# Substitutions in an antibody Fv designed against a RelE/ParE family toxin

The target was a type II toxin-antitoxin system toxin of the RelE/ParE family, from Sphingomonadaceae: MKLEFAAEAEADLEAIAAFIARDSLQQALRFIAELREACESLTTFPRRFPVAHQDKRGEVRKALYGNYLIFFKIEEETIYVIHILHGATDYEVRFPAP

The starting binder was an antibody Fv: VH: EVQLQESGPSLVKPSQTLSLTCSVTGDSITFGVWSWIRKFPGNKLEYMGYIDFSGSRTYHPSLKSRISITRDTSKNQYYLQLNSVTTEDTATYYCARGLLEYWGQGTSVTVSS VL: DIVLTQSPATLSVTPGDSVSLSCRASQSIDSYLHWYQQKSHESPRLLIKYASTLESGIPSRFSGSGSGTDFTLSINSVETEDFGMYFCQQNYQESATFGGGTKLEIK

Predicted starting complex, target first:
């Protein structure tokens, strides 16, 4: 099982890191490592997580870690992380309509 | 390296609750998928269920009414409870991680009067 | 529920023979099929993950193939340490299931 990050998810991680780094670079690096570890854990039984949205290209699933939601798709033997957003974010406007 | 060790009673009476502990070293149980598997006499394996980083739990359908898998991340341990056991629950019980690339050594449990 | 059917149930061979073990799924599981070996008095050991990827530390005489519903574990030139039980397992859905196993024994 491969794990890949969309450009938008990499940008999300950078934004999260930058936000936390205002207070502590060490805490930012630690939390990003935790988010990446949570993403690695998606590769085992990825269908255990609920579908959050359906778009024309398939199902988008979400997994919770801390106050963040990890949005991903399953395509063959690859997990594509498409967004990592704070749970208070209005994330529905970021996904294409079905 | 990641090591898993099962512990608990080797003999349990029918109708009682079987309780097992998996102690993990070399990795944190905070992340990943942490499983219980058993092997019956006759070399048949049954995947019992797991607990993961989100607290999500999935159980074998035939066990749903009497199984519970929990964890204590501060002790780096996770647990199996199987209620109302019968002689048919006699098996070797294993804990395992992820794609079952790491297994404990197994603990033999006999259910007998 | 996804049922995995392994065949044959028992395979008797002489060291040096090459063998193939079959696992058939009741529905497509893409490549979410893994192979394990269990010798007497040992815990199971992962051999092949995702149908064809050899696990680190496993001898290259082991190989896996297939996708969808039909999967094969091949052992090229069986060695004496290879005798034991072989299980397939799927993790396509929310829960795993194991096949019934194939016993590889000395002729």

Residues are numbered sequentially along each chain, not by an antibody convention. Every structure and outcome here was computed, and none was measured experimentally.

The site centered on a helical stretch of the target running from Glu34 to Ser41, followed by Thr44, Phe45, Arg47, Arg48 and Phe49, with the strand residue Tyr65 alongside. Heavy-chain Phe31 and Phe53 lay against the helix and Tyr65, while heavy-chain Asp52 formed a salt bridge with Arg48. The target's Phe45 sat between the two antibody chains, and light-chain tyrosines reached its Met1 and Arg47.

Each round was built on, and compared with, the parent sequence, meaning the best design up to that point.

## Round 1: heavy-chain V33F and S54D

The V33F and S54D variant was dropped, with much worse predicted binding. Heavy-chain Val33, in CDR-H1, had rested against the target's Thr44 and Phe45, while Ser54, in CDR-H2, only grazed Phe49 and Leu64. The variant could not be placed reliably on the target. Phenylalanine may have been too bulky, or aspartate unsuited to hydrophobic neighbors, but the two effects could not be separated.

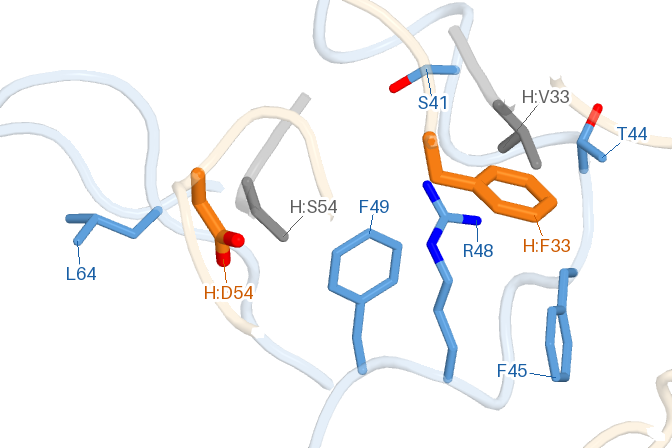
Heavy-chain V33F and S54D near the target's Thr44, Phe45, Phe49 and Leu64, with old side chains gray, new ones orange and target residues blue. Dashes in these pictures mark polar contacts in a single prediction; a bond that most other predictions lack is treated as absent in the text.

## Round 2: heavy-chain Y50E and D52L

Taken together, Y50E and D52L appeared to disfavor predicted binding strongly, and the parent stayed. In CDR-H2, heavy-chain Tyr50 had packed against the target's Phe45 and Arg48, and Asp52 had paired with the charge of Arg48. No dependable complex emerged for the variant. Losing either the aromatic ring or the well-placed carboxylate could have been responsible.

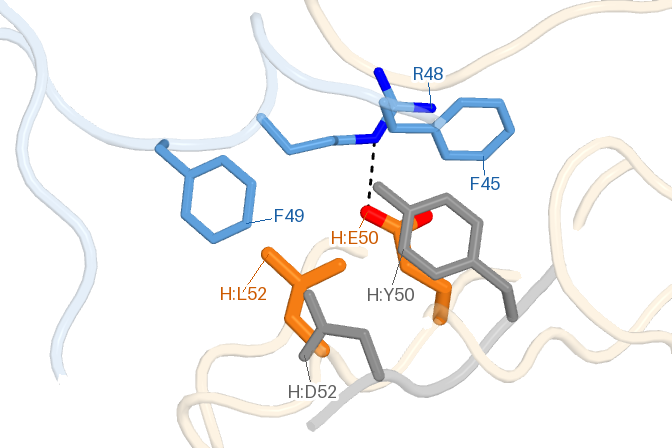
Heavy-chain Y50E and D52L beside the target's Phe45, Arg48 and Phe49.

## Round 3: light-chain N91D

With N91D, the binder was predicted to grip the target about the same, so the substitution was not kept. Light-chain Asn91, in CDR-L3, lay against the target's Phe45, and aspartate did likewise. The two side chains are nearly identical in shape, which may have mattered more here than charge.

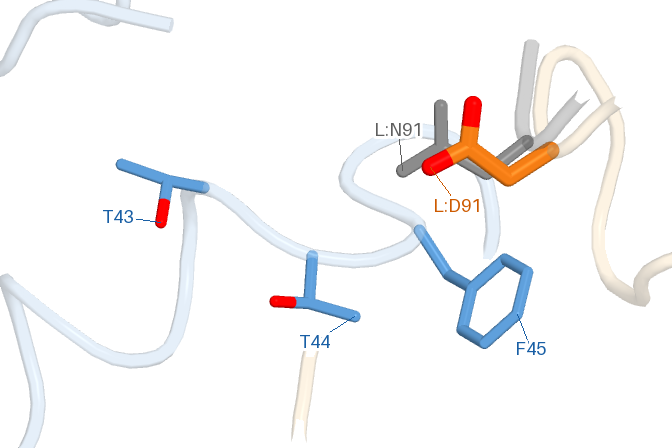
Light-chain N91D beside the target's Thr43, Thr44 and Phe45.

## Round 4: light-chain S31G

Against the target, S31G made for an essentially unchanged binder in the prediction and was set aside. Light-chain Ser31, in CDR-L1, had only brushed the target's Glu77, and glycine made no lasting contact. The serine side chain apparently contributed little.

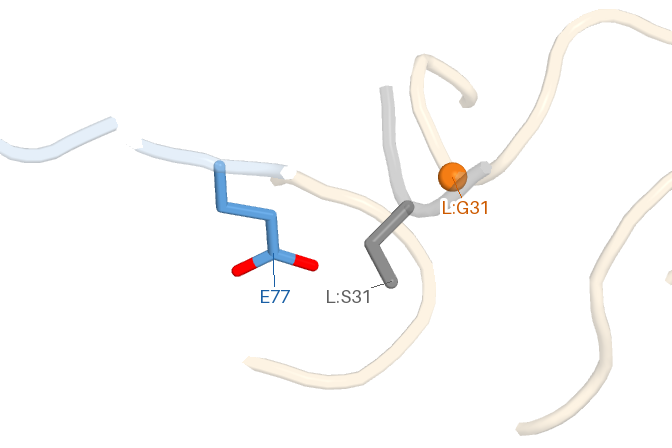
Light-chain S31G near the target's Glu77.

## Round 5: heavy-chain D52Y and light-chain A96W

The predicted binding outlook for D52Y with A96W was strongly negative, and neither was retained. Heavy-chain Asp52 had supplied the salt bridge to the target's Arg48, and light-chain Ala96, in CDR-L3, had fitted against Phe45. The variant had no trustworthy binding orientation. Tyrosine cannot form that salt bridge, and tryptophan needs far more room than alanine, so either could have disrupted the fit.

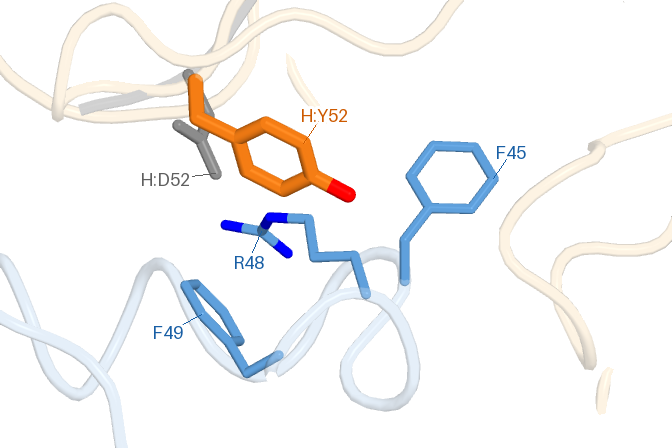
Heavy-chain D52Y, with the variant laid onto the parent's pose, near the target's Phe45, Arg48 and Phe49.

## Round 6: heavy-chain S54R

S54R, within CDR-H2, favored predicted binding, and this variant became the parent sequence. Where heavy-chain Ser54 had scarcely reached the target's Phe49 and Leu64, arginine packed against Phe49. It also brought a positive charge close to the target's Arg48, which would ordinarily be a cost. The long side chain's contact with the aromatic ring probably outweighed that repulsion.

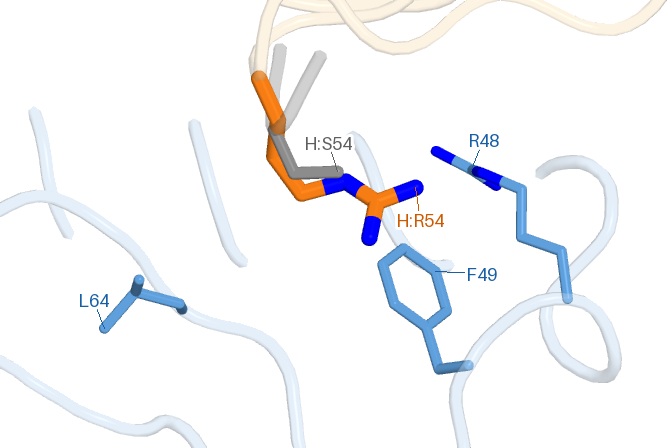
Heavy-chain S54R near the target's Arg48, Phe49 and Leu64.

## Round 7: heavy-chain G98H

The G98H variant showed no real gain or loss in predicted binding and was not carried forward. Heavy-chain Gly98, in CDR-H3, made only glancing contact with the target's Thr44, and histidine did no more. There seemed to be room for a ring here, but little for it to engage.

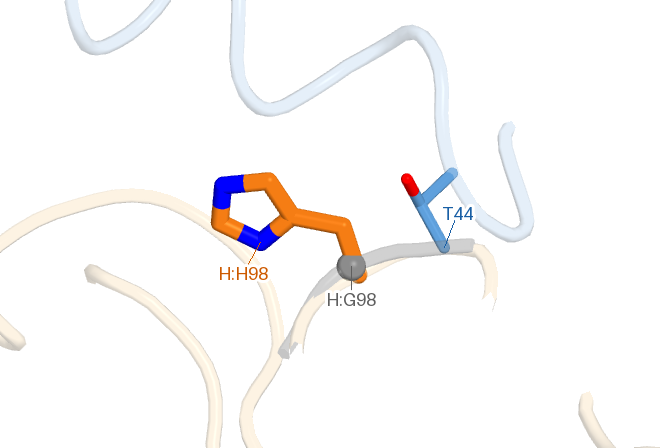
Heavy-chain G98H near the target's Thr44.

## Round 8: light-chain S31T

Taken on its own, S31T appeared neutral for predicted binding, leaving the parent in place. Light-chain Thr31 formed a hydrogen bond with the target's Glu77, which serine had only skimmed. A hydrogen bond at the edge of an interface may simply replace one to water. Together with the glycine result, this suggested that little depended on the position.

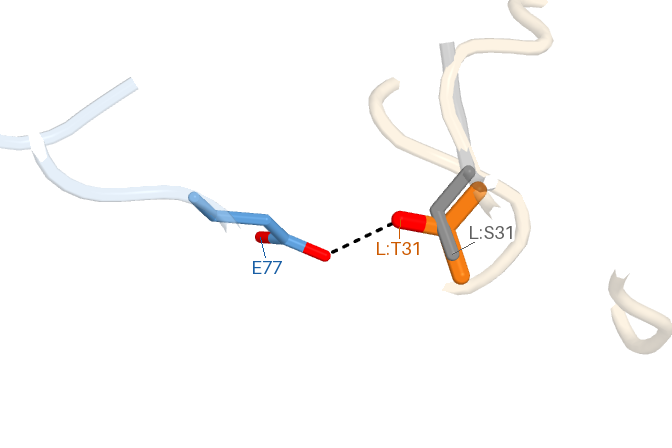
Light-chain S31T beside the target's Glu77.

## Round 9: heavy-chain F53W

With F53W, the binder was predicted to grip the target far worse, and the substitution was rejected. In the parent, heavy-chain Phe53 of CDR-H2 nestled among the target's Ala38, Ser41, Leu42, Phe49 and Tyr65. Tryptophan kept most of these neighbors but lost Ala38. That change alone seemed small for so large a drop, so the bigger ring may have fitted the pocket poorly.

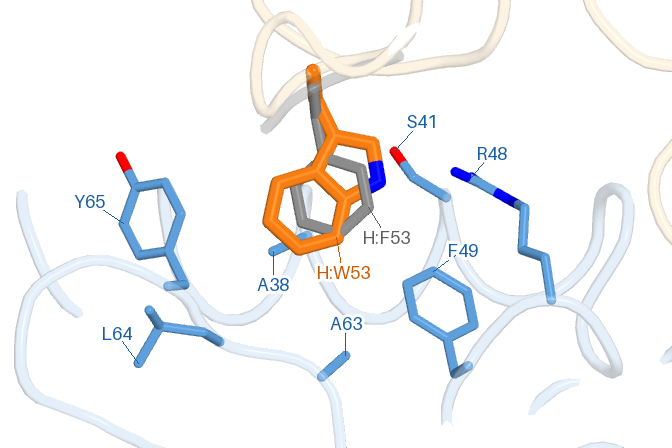
Heavy-chain F53W among the target's Ala38, Ser41, Phe49 and Tyr65.

## Round 10: heavy-chain F53L

Against the target, F53L made for a much worse predicted binder and was discarded. Heavy-chain Leu53 still touched the target's Ala38 and Ser41, but it lost Leu42 and the rings of Phe49 and Tyr65. Since both a smaller aliphatic and a larger aromatic side chain fared badly, the pocket seemed to suit the particular size and shape of phenylalanine.

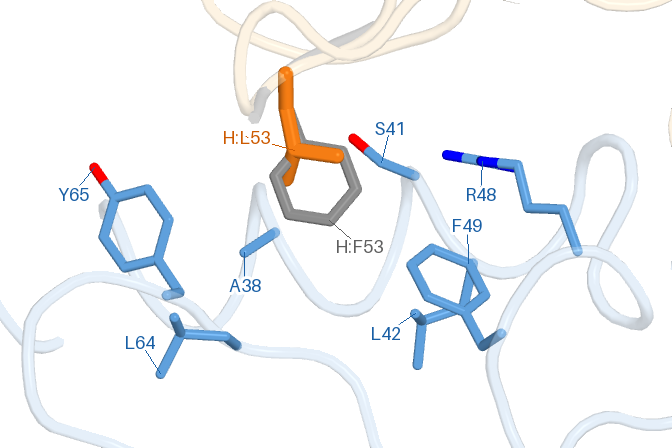
Heavy-chain F53L among the target's Ala38, Ser41, Leu42, Phe49 and Tyr65.

## Round 11: heavy-chain D52L and light-chain Y50A

For D52L with Y50A, the predicted binding outlook was sharply negative, and the parent stood. Heavy-chain Asp52 had paired with the target's Arg48. Light-chain Tyr50, in CDR-L2, had hydrogen-bonded to the backbone of the target's Met1 and packed against Met1 and Glu77. No convincing complex was obtained. The same had happened with each earlier replacement of Asp52, which implicated the salt bridge, although a second substitution was always present.

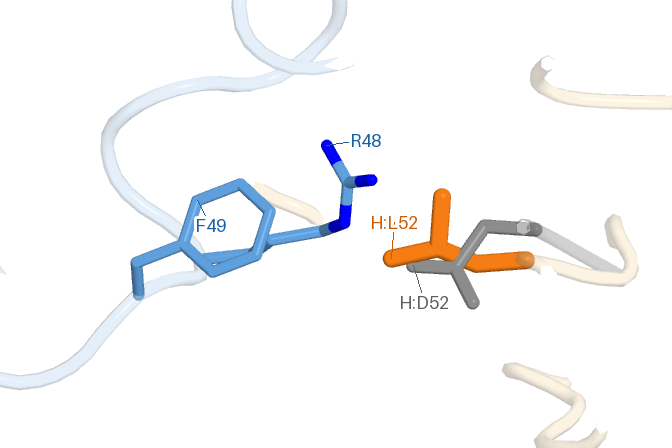
Heavy-chain D52L, with the variant laid onto the parent's pose, near the target's Arg48 and Phe49.

## Round 12: heavy-chain T30R and light-chain D30E

T30R and D30E, within CDR-H1 and CDR-L1 respectively, favored predicted binding, and both entered the parent sequence. Heavy-chain Thr30 had made no stable contact, whereas arginine reached the target's Glu34 and formed a salt bridge. Light-chain Glu30 preserved the bridge that aspartate had made with the target's Arg47. The new charge pair was a plausible source of the gain, but neither substitution was tested alone.

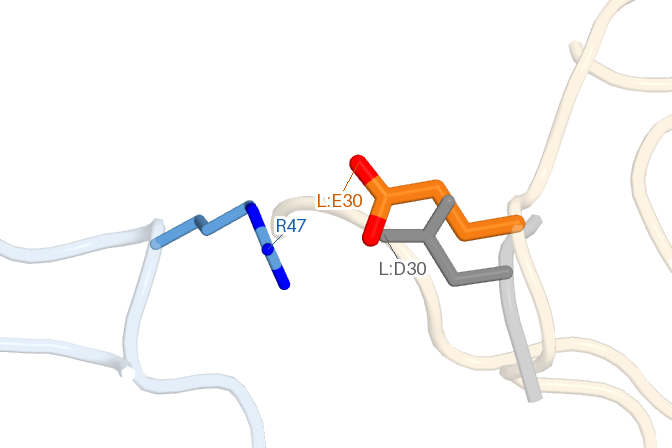
Light-chain D30E beside the target's Arg47.

## Round 13: heavy-chain L99N and E101D

The L99N and E101D variant was a keeper, with better predicted binding, and it became the parent sequence. In CDR-H3, heavy-chain Asn99 only grazed the target's Thr44, as leucine had, and neither acid at position 101 held a contact. Elsewhere, light-chain Tyr92 gained a backbone hydrogen bond to the target's Arg47, while heavy-chain Phe53 lost touch with Leu42. The substituted residues' own contacts did not explain the gain, which may have come from a small shift in how the Fv sat.

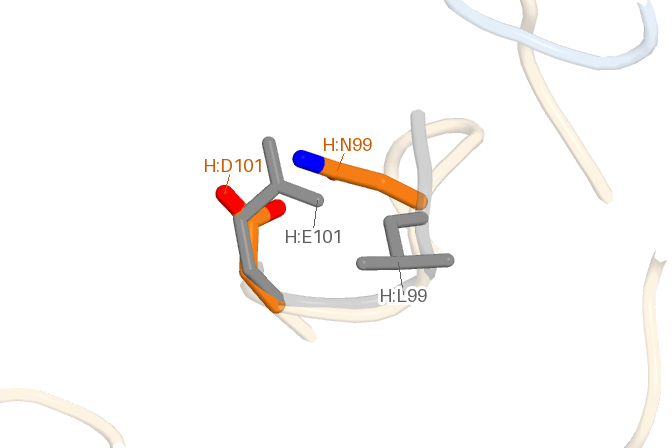
Heavy-chain L99N and E101D, with no target residue close enough to be drawn.

## Round 14: light-chain Y50K

By itself, Y50K appeared to leave predicted binding about level, and it was not adopted. Light-chain Lys50 still lay against the target's Glu77 but gave up the tyrosine's packing and backbone hydrogen bond with Met1. Heavy-chain Tyr47 also lost contact with the target's Phe45. These contacts may have been dispensable, or lysine's positive charge near Glu77 may have compensated, although no salt bridge appeared.

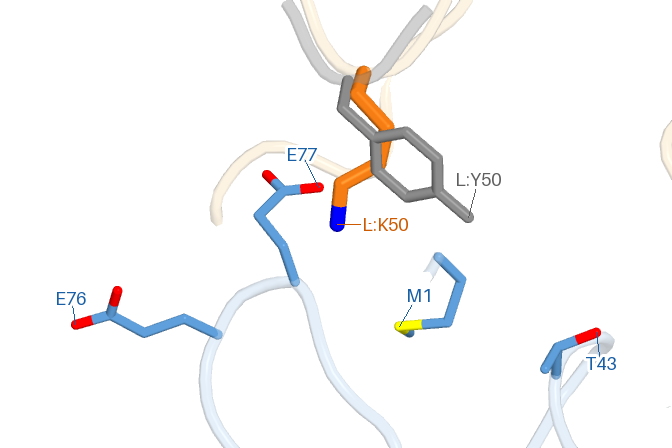
Light-chain Y50K near the target's Met1, Thr43, Glu76 and Glu77.

## Round 15: heavy-chain R30T and R54S

With R30T and R54S, the binder was predicted to grip the target worse, so both arginines stayed. Restoring the starting heavy-chain residues removed the packing and salt bridge with the target's Glu34 at position 30, and the packing against Phe49 at position 54. Neither short side chain held a contact. This supported the value of the arginines as a pair without showing each one's share.

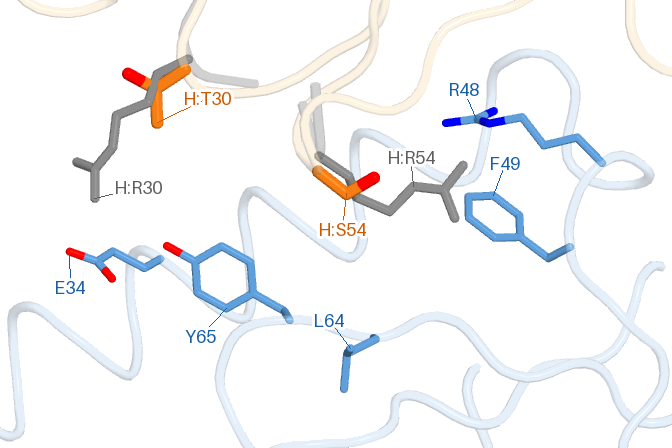
Heavy-chain R30T and R54S near the target's Glu34, Arg48 and Phe49.

## Round 16: heavy-chain G32T and R54D

Against the target, G32T with R54D made for a far worse predicted binder, and both were dropped. In CDR-H1, heavy-chain Thr32 kept glycine's backbone hydrogen bond to the target's Ser41, packed against that residue and added a hydrogen bond to Thr44. Heavy-chain Asp54 lost Phe49 and made no steady contact, despite having a charge opposite to the target's Arg48.

Elsewhere, heavy-chain Phe53 lost the target's Ala38, and light-chain Tyr50 lost its hydrogen bond to Met1. Threonine may have nudged the binder out of position, but its effect could not be separated from the loss of arginine.

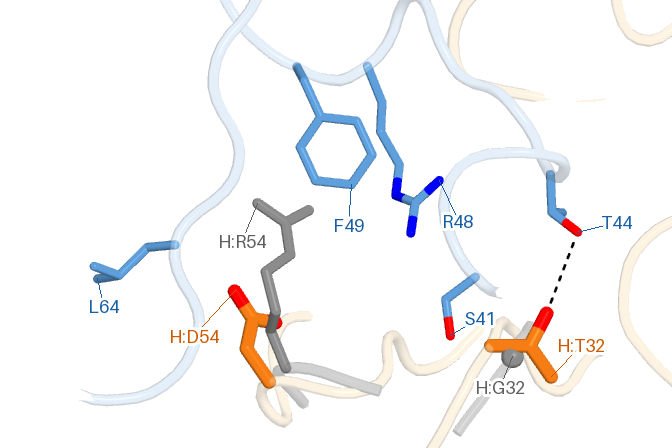
Heavy-chain G32T and R54D near the target's Ser41, Thr44, Arg48 and Phe49.

## Round 17: light-chain Y32F

The predicted binding outlook for Y32F was roughly neutral, and tyrosine remained. Light-chain Tyr32, in CDR-L1, had packed against the target's Met1 and Arg47 and hydrogen-bonded to Arg47 and the backbone of Glu76. Phenylalanine, lacking the hydroxyl, kept only the Met1 contact. The lost interactions apparently added little, perhaps because water could replace them.

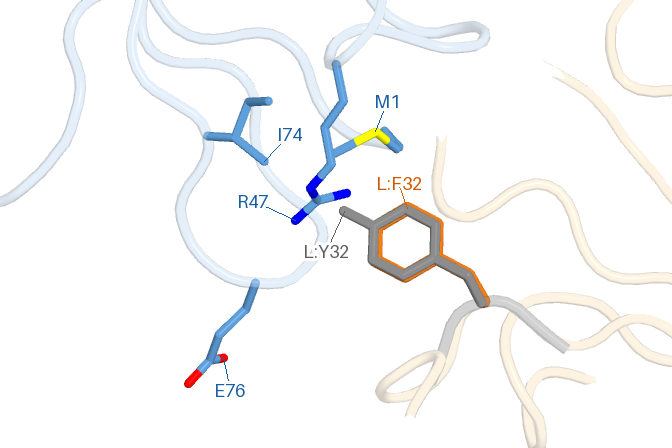
Light-chain Y32F near the target's Met1, Arg47, Ile74 and Glu76.

## The best design and what the target wants

The best design came from round 13 and carried heavy-chain T30R, S54R, L99N and E101D with light-chain D30E. It was predicted to bind far better than the starting Fv, and its interface was modelled with confidence.

Its sequence was: VH: EVQLQESGPSLVKPSQTLSLTCSVTGDSIRFGVWSWIRKFPGNKLEYMGYIDFRGSRTYHPSLKSRISITRDTSKNQYYLQLNSVTTEDTATYYCARGNLDYWGQGTSVTVSS VL: DIVLTQSPATLSVTPGDSVSLSCRASQSIESYLHWYQQKSHESPRLLIKYASTLESGIPSRFSGSGSGTDFTLSINSVETEDFGMYFCQQNYQESATFGGGTKLEIK

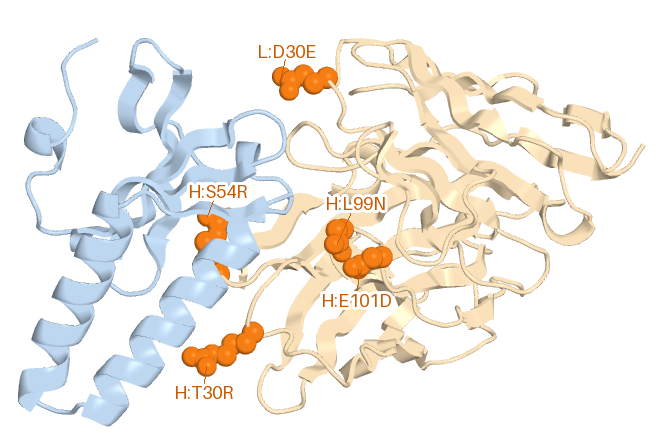
The whole final complex, with the target pale blue, the binder pale orange and side chains that differ from the start shown as orange spheres.

The predictions most clearly favored phenylalanine at heavy-chain 53, among the target's Ala38, Ser41, Phe49 and Tyr65, and a long arginine at heavy-chain 54 against Phe49. They also supported complementary charges, though only through paired substitutions: heavy-chain Asp52 facing the target's Arg48 and heavy-chain Arg30 facing Glu34. Both acids tried at light-chain 30 bridged to the target's Arg47. Heavy-chain Asn99 and Asp101 were favored together, for reasons that remained unclear.

Around the target's Phe45, the predictions favored keeping heavy-chain Val33 and Tyr50 and light-chain Ala96, although none was changed alone. Light-chain positions 31, 32, 50 and 91 and heavy-chain 98 tolerated the single substitutions tried, and gaining or losing a hydrogen bond at the light-chain edge mattered little.

The clearest thing to avoid was resizing heavy-chain Phe53. With less certainty about individual causes, the predictions also argued against removing the acid at heavy-chain 52, placing aspartate at heavy-chain 54, adding a side chain at heavy-chain Gly32, or crowding the target's Phe45 with large rings.